An arginine on one of the target's helices marks this binding site: the starting binder rests hydrophobic side chains against it and meets its charge with carboxylates. The target is a DUF4440 domain-containing protein, and the binder is a 68-residue, three-helix minibinder. All structures and binding effects described here are computed predictions, not measurements.

Target sequence: MTAAQLQEHLHSLEERLLHPDREKDRKELTSLLASDFKEFCTSGRIFNINQLSHALQTSSARPATMSHFYVTALGEGAALATYHITTANSTSHHSSIWVQRNNRWQMLFHQGTIAA

Starting binder: QSSFYFYRGYLHLLLIMRGVYESGAPPEYEERLDAAVDRFERESPDDEEAFRRLLEEAFRILQEAQAA

Structure prediction before any mutation:
């Protein structure tokens, strides 16, 4: 897989995660997250199952669009994706680490920061 | 101050859903979870309060599945 092919592939996976209401197979969609997935929330809290209740205090802002999507290969089976998410109310800057396990790309880590 | 990172809210839901799917618990837990998500998507897909209720219900289902 070329670098351009990897970037397009990971971009398509990130777009699926951005619009999960368009997915017909939820079990398959959940497989895009690695079993050891972690997220650092913009609130400064580490997201995991034990901190879920704190993360539920947000409101909906749609539509959301993704732009400036770039991938940097980190070696065989690892990549850094960086991108922007824009809503009516804000823009945020995002990074995700993707790993390939059992011929599947899975998101290992995500962090977002609200842009000023 | 209203900010909803729909991407993040749904990542939380996906993590809960996978926890239920991988729990090894009886299949009624998956069925309850899928029904709750279906109801939300059918009736209130852009309703913030409905989404919060869905996440709370999903988390409760996960806790019950883990205790089963």
């Amino acid at each position: 897989m070329t670098a351009a092919q990897l970037q397009e592939h990971l971009h398509s996976l990130e777009e699926r995660l951005l619009h999960p209401d368009r997915e017909k197979d939820r079990k398959e969609l959940t497989s895009l997250l690695a079993s050891d997935f972690k997220e650092f929330c913009t609130s400064g809290r580490i997201f995991n199952i034990n901190q879920l209740s704190h993360a539920l205090q947000t409101s909906s802002a749609r539509p959301a669009t993704m732009s400036h999507f770039y991938v940097t290969a980190l070696g065989e089976g690892a990549a850094l994706a960086t991108y922007h998410i824009t809503t009516a109310n804000s823009t945020s800057h995002h990074s995700s680490i993707w790993v390939q396990r059992n011929n599947r790309w899975q998101m290992l880590f995500h962090q977002g920061t609200i842009a000023a | 101050q209203s900010s909803f990172y729909f991407y993040r809210g749904y990542l939380h839901l996906l993590l809960i859903m996978r926890g239920v799917y991988e729990s090894g618990a009886p299949p009624e837990y998956e069925e309850r979870l899928d029904a709750a998500v279906d109801r939300f998507e059918r009736e209130s897909p852009d309703d913030e309060e409905a989404f919060r209720r869905l996440l709370e219900e999903a988390f409760r289902i996960l806790q019950e599945a883990q205790a089963a």

That arginine is target R26, initially paired with D38 and E41 on the binder's helix 2. Helix 1 supplies most of the interface, while helix 3 lies along the target loop from I49 to S60. Each design below is compared with its parent, the best design so far.

What R18Q+Q66R does to predicted binding is strengthen it greatly. On helix 1, binder R18 hydrogen-bonds to the backbone of target T30, L33 and A34, and Q18 keeps the bonds to T30 and L33. Backbone groups need no charged partner, so a neutral amide may be enough. On helix 3, R66 only grazes target I49 and N50. Neither mutation is isolated, and both pass into the new parent.

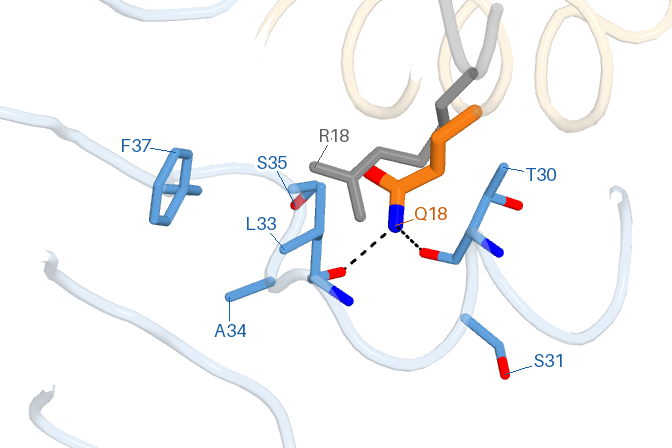
R18Q beside target T30, L33 and A34, with the old side chain gray, the new one orange and target residues blue. Dashes in these pictures mark polar contacts in a single prediction; some don't hold up in repeat predictions, and the text doesn't count them.

The modelled outcome of S2Y+L15Y is a complex about as stable as before. Binder L15 sits against target F37, N48 and I49. The tyrosine keeps F37 and I49, reaches L33 and F47, and hydrogen-bonds to the S35 backbone. Binder Y2 finds target Q57 as the pose shifts. Added contacts need not mean added affinity, and the parent stays.

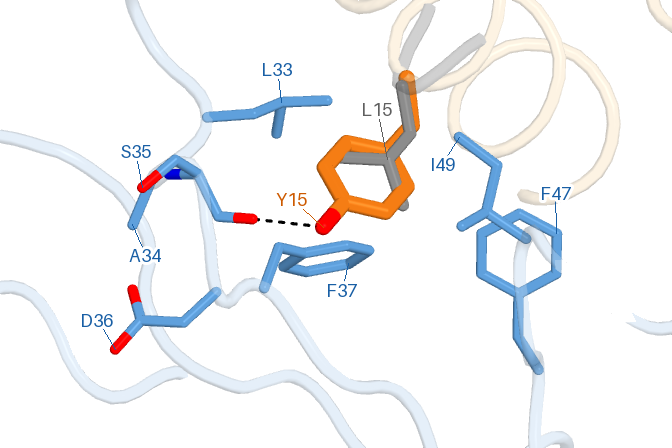
L15Y among target L33, S35, F37, F47 and I49.

With Y10L+M17L+Q18V+E48Y, predicted affinity falls sharply. In the parent, these positions touch target P20, R26, T30 and S59, respectively. The variant cannot be placed reliably, so its contacts are unknown. Valine cannot make the side-chain hydrogen bonds of binder Q18, a plausible cost, but any of the mutations could contribute.

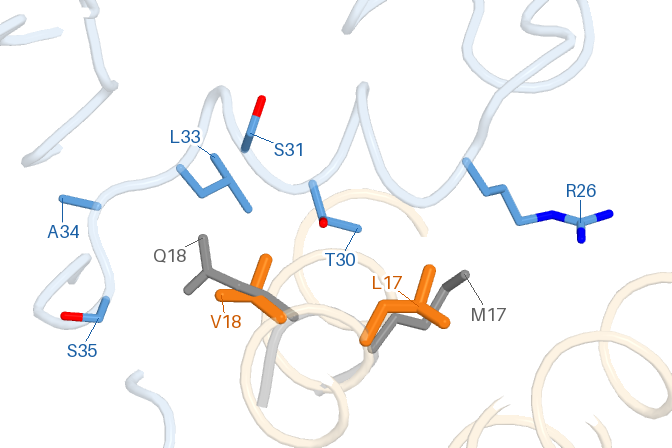
Q18V and M17L, overlaid on the parent's pose, near target R26, T30 and L33.

In the predictions, F4D+L14S+L15I+E48A appears to compromise binding severely. No dependable pose emerges. The parent's F4 rests on target A61 and its L14 on target L29 and T30, so making both polar may remove useful hydrophobic packing. That effect cannot be separated from the changes at binder positions 15 and 48.

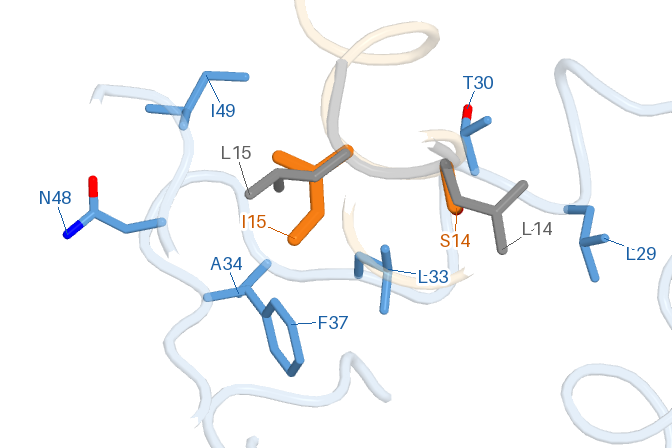
L15I and L14S, overlaid on the parent's pose, near target L29, T30, F37 and I49.

What F6Q does to computed binding is leave it about as it is. In the binder's N-terminal loop, F6 lies against target L17 and L18, whereas Q6 touches target A61. Trading an aromatic ring for an amide at no clear cost suggests that this packing contributes little. The parent is kept.

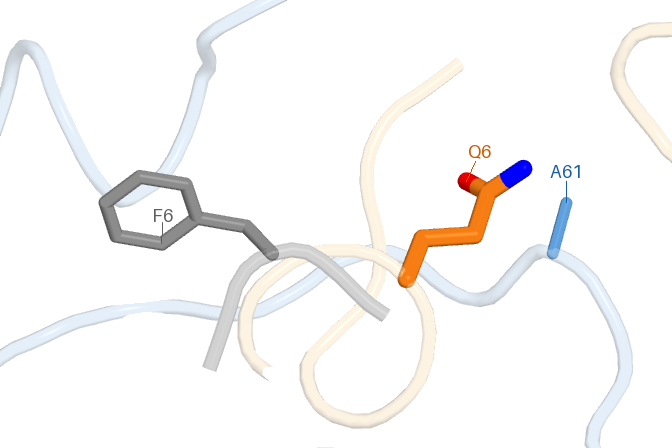
F6Q near target A61, with the old binder superimposed on the new pose.

The predicted outcome of F51L is a much less stable complex. Binder F51, on helix 3, has no steady target contact in the parent, while L51 touches target L56. Yet the pose shifts, binder Y10 leaves target P20, and binder Q18 loses its bond to the target's T30 backbone. The phenylalanine may support the helical bundle that positions those residues.

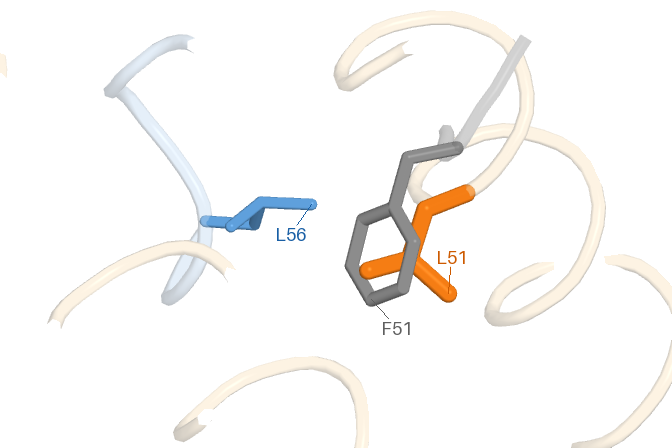
F51L beside target L56.

With S2G+S3A+F4Y+H12Y, expected affinity drops steeply. The parent's S3 touches target L18 and A64, its F4 touches A61, and its H12 hydrogen-bonds to target E39 while leaning on F47. Tyrosine may be too large for the histidine's place, but without a trustworthy pose the cause stays open.

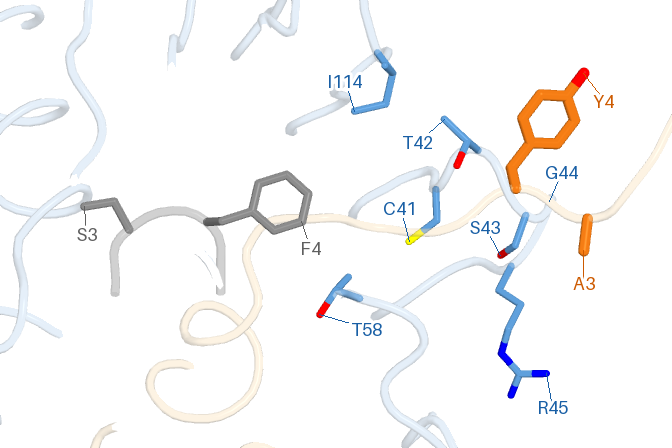
F4Y and S3A, overlaid on the parent's pose, with target C41, T42, R45 and T58.

By the calculations, L15I appears to compromise binding. Isoleucine keeps target F37 and I49 and exchanges N48 for L33 and F47. Elsewhere, binder R8 gains a salt bridge to target E39, and binder Y7 loses target H94. These contacts do not clearly explain the decline. One possibility is that a beta-branched side chain suits this helix position less well than leucine or tyrosine.

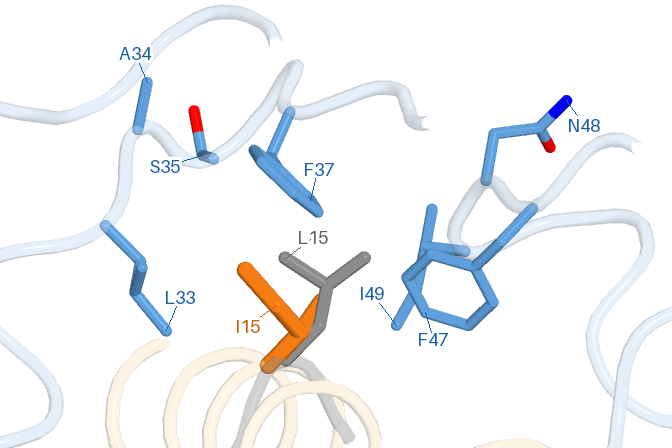
L15I among target L33, F37, F47, N48 and I49.

What F59Y does to modelled binding is leave it essentially unchanged. Either ring on helix 3 rests on target L52, and the added hydroxyl finds no hydrogen-bond partner on the target. The position seems to accept both aromatics, and the parent keeps F59.

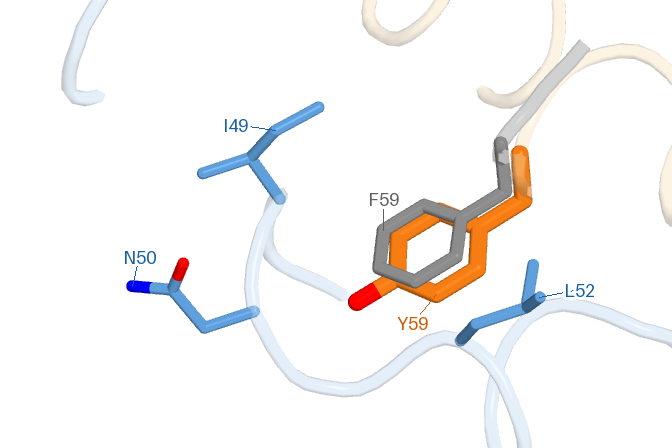
F59Y beside target I49, N50 and L52.

The computed outcome of L14M+E30Y+L55F+E56M is a strongly destabilized complex. The variant's placement is too uncertain to read contacts from. Tyrosine cannot preserve the salt bridge from binder E30 to target K27, and methionine changes the shape offered to target L29 and T30. Either could matter, as could the helix 3 mutations.

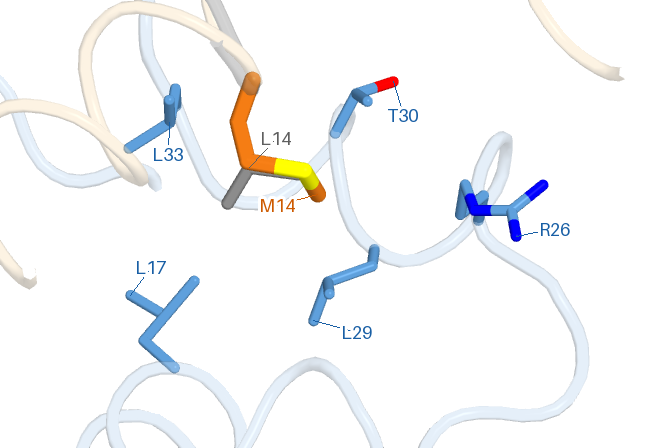
L14M, overlaid on the parent's pose, near target L29, T30 and L33.

With Y7G, predicted affinity rises. Binder Y7 lies against target L18, I85, H94 and H110, whereas glycine only brushes the surface. The pose shifts, binder R8 gains a salt bridge to target E14 and a hydrogen bond to Y83, and binder L11 reaches target H110. Removing the ring apparently lets its neighbors use this site. This design becomes the parent.

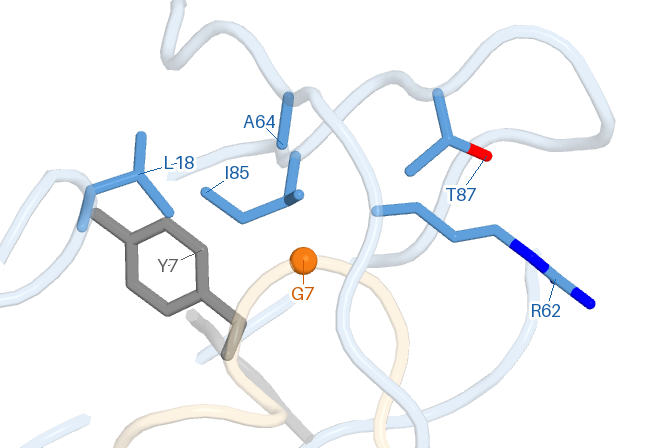
Y7G near target L18, R62, A64 and I85, with the old binder superimposed on the new pose.

As modelled, R8G+G9D+Q18R+F59Y appears to weaken binding. Binder G8 gives up the arginine's hold on target E14, Y83 and H110. Binder D9 trades glycine's backbone bond with target S60 for contacts along L56 to T58, and R18 bonds to the same backbone positions as Q18. Losing R8 is a likely cost, though it is not isolated here.

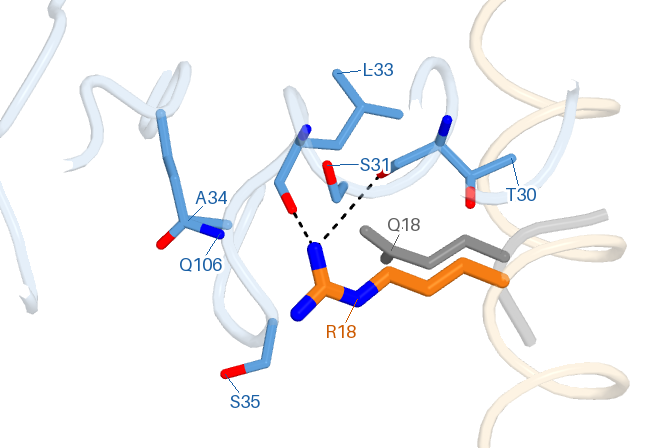
Q18R beside target T30, L33 and S35.

What Q1S does to expected binding is leave it much the same. Neither residue makes a lasting target contact from the binder's N-terminus, which fits a neutral result. The parent is unchanged.

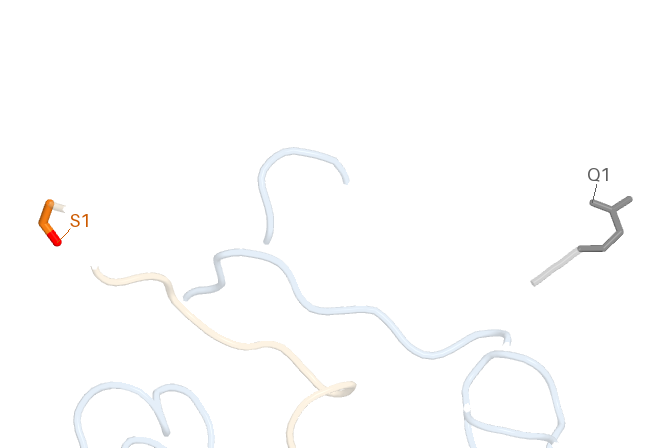
Q1S, with the old binder superimposed on the new pose and no target residue close enough to draw.

The predicted outcome of F6Q+R8E is a complex of similar stability. Binder position 6 makes only glancing contacts either way. Position 8 leaves target E14, Y83 and H110 for E39, C41 and T42, hydrogen-bonding to both the side chain and backbone of T42. These bonds may offset the lost salt bridge and the nearby negative charge of target E39. The parent stays.

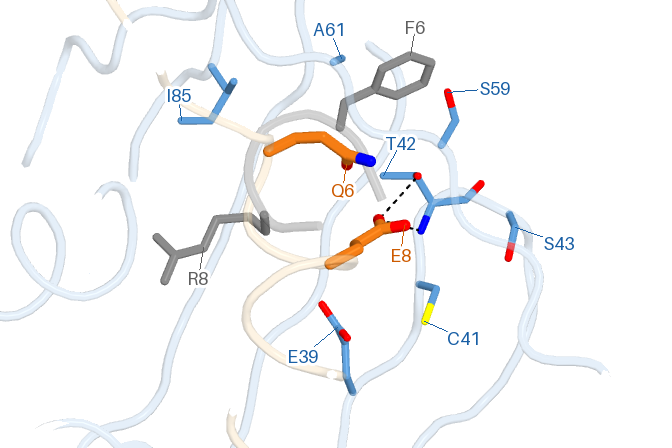
R8E and F6Q with target E39, C41, T42, S59 and A61.

With R8L+L55F, computed affinity falls. Binder L8 merely skims target E39 and can form neither arginine's salt bridge nor glutamate's hydrogen bonds. On helix 3, F55 loses the contact that L55 makes with target L56. Either loss could account for the decline.

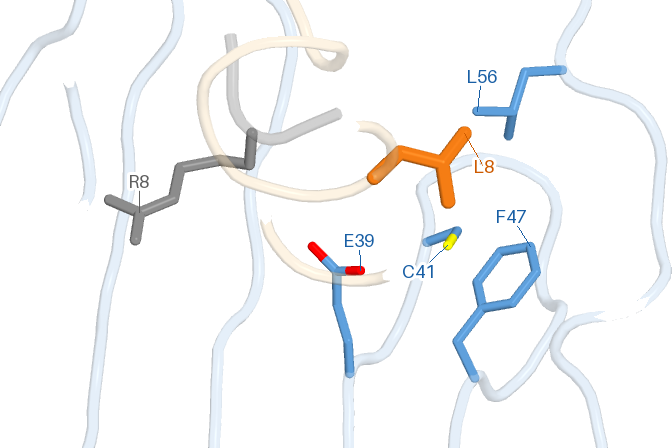
R8L near target E39, C41 and F47, with the old binder superimposed on the new pose.

In the predictions, S3Q+H12F+L14Y+R52N appears to damage binding badly, and no reliable pose results. Phenylalanine cannot reproduce the hydrogen bonds from binder H12 to target E39 and S59. Tyrosine may crowd target L29 and T30, and asparagine may fall short of the S59 backbone that binder R52 reaches. All remain possible causes.

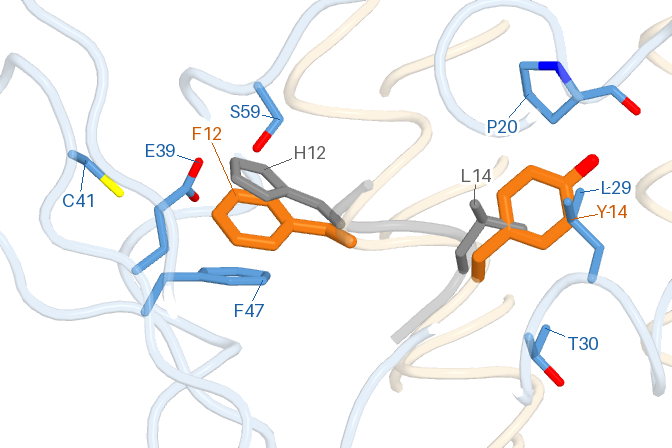
H12F and L14Y, overlaid on the parent's pose, near target L29, T30, E39 and F47.

What Q1S+F4K+G7Y+R8E does to predicted binding is strengthen it. In a shifted pose, binder Y7 hydrogen-bonds to target E14 and Y83 and nestles against L17, L18, I85 and H110, while binder E8 bonds to target T42. Binder S1 and K4 make little or no contact. Tyrosine may be useful now because glutamate, unlike arginine, does not compete for its site, although no mutation is isolated. The whole set enters the new parent.

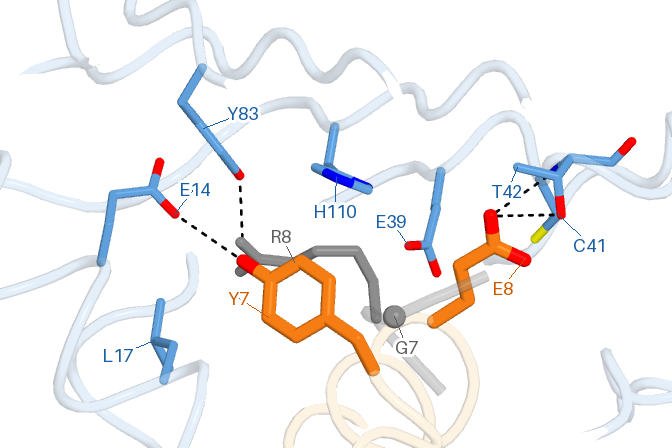
R8E and G7Y with target E14, T42, Y83 and H110, the old binder superimposed on the new pose.

The modelled outcome of S3G+E8R+Q18R+L62M is a far less stable complex. Binder R8 swaps the bonds to target T42 for a salt bridge with E39, and binder Y7 loses target E14 and I85. Binder R18 keeps its backbone bonds but approaches the like charge of target R104. Contacts at binder positions 3 and 62 change little, so the arginines are the likelier causes. The parent stands.

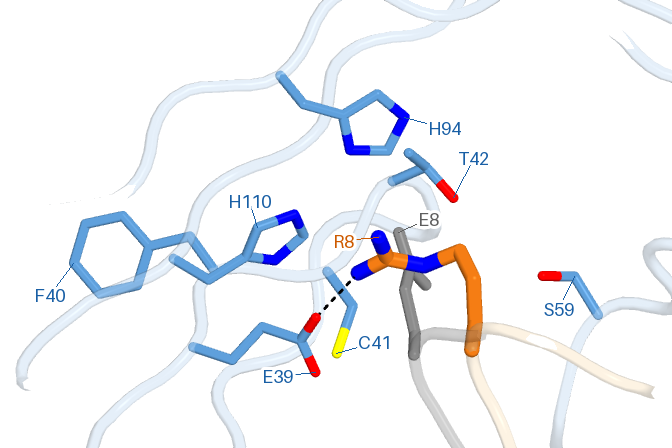
E8R near target E39, C41, T42 and H110.

The best design overall therefore carries Q1S+F4K+R8E+R18Q+Q66R relative to the start, with Y7 removed and later restored. It is predicted to bind far better than the starting binder, through a confidently modelled interface.

Final binder: SSSKYFYEGYLHLLLIMQGVYESGAPPEYEERLDAAVDRFERESPDDEEAFRRLLEEAFRILQEARAA

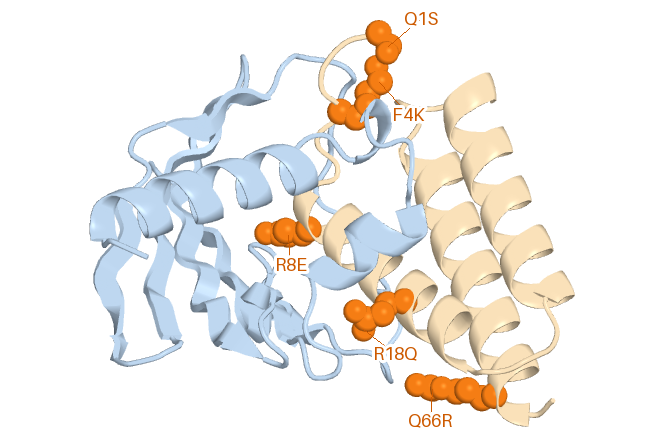
The final complex, with the target pale blue, the binder pale orange and side chains that differ from the start as orange spheres.

For this target, the predictions favor an interface carried by helix 1, with positions 7 and 8 chosen together. Tyrosine at 7 reaches target E14 and Y83, and does best beside a glutamate that bonds to target T42. With arginine at 8, glycine at 7 fares better than tyrosine. Further along, the favored binder has leucines at 11, 14 and 15 to cover target L17, L29 and F37, histidine at 12 to combine packing on target F47 with hydrogen bonding, and neutral glutamine at 18 for the backbone of target T30 and L33.

Helix 2 contributes acidic residues, with E30 facing target K27 and D34 and D38 facing target R26, though none is tested alone. Helix 3 offers hydrophobic ones: F51, an aromatic at 59 against target L52, and L62 against target I49. Binder positions 1 and 6 tolerate the polar replacements tried.

The predictions argue most directly against isoleucine at binder position 15 and leucine at 51. Less certainly, because the evidence comes from combined mutations, they discourage glycine or leucine at 8, phenylalanine or tyrosine at 12, replacing L14, and arginine or valine at 18.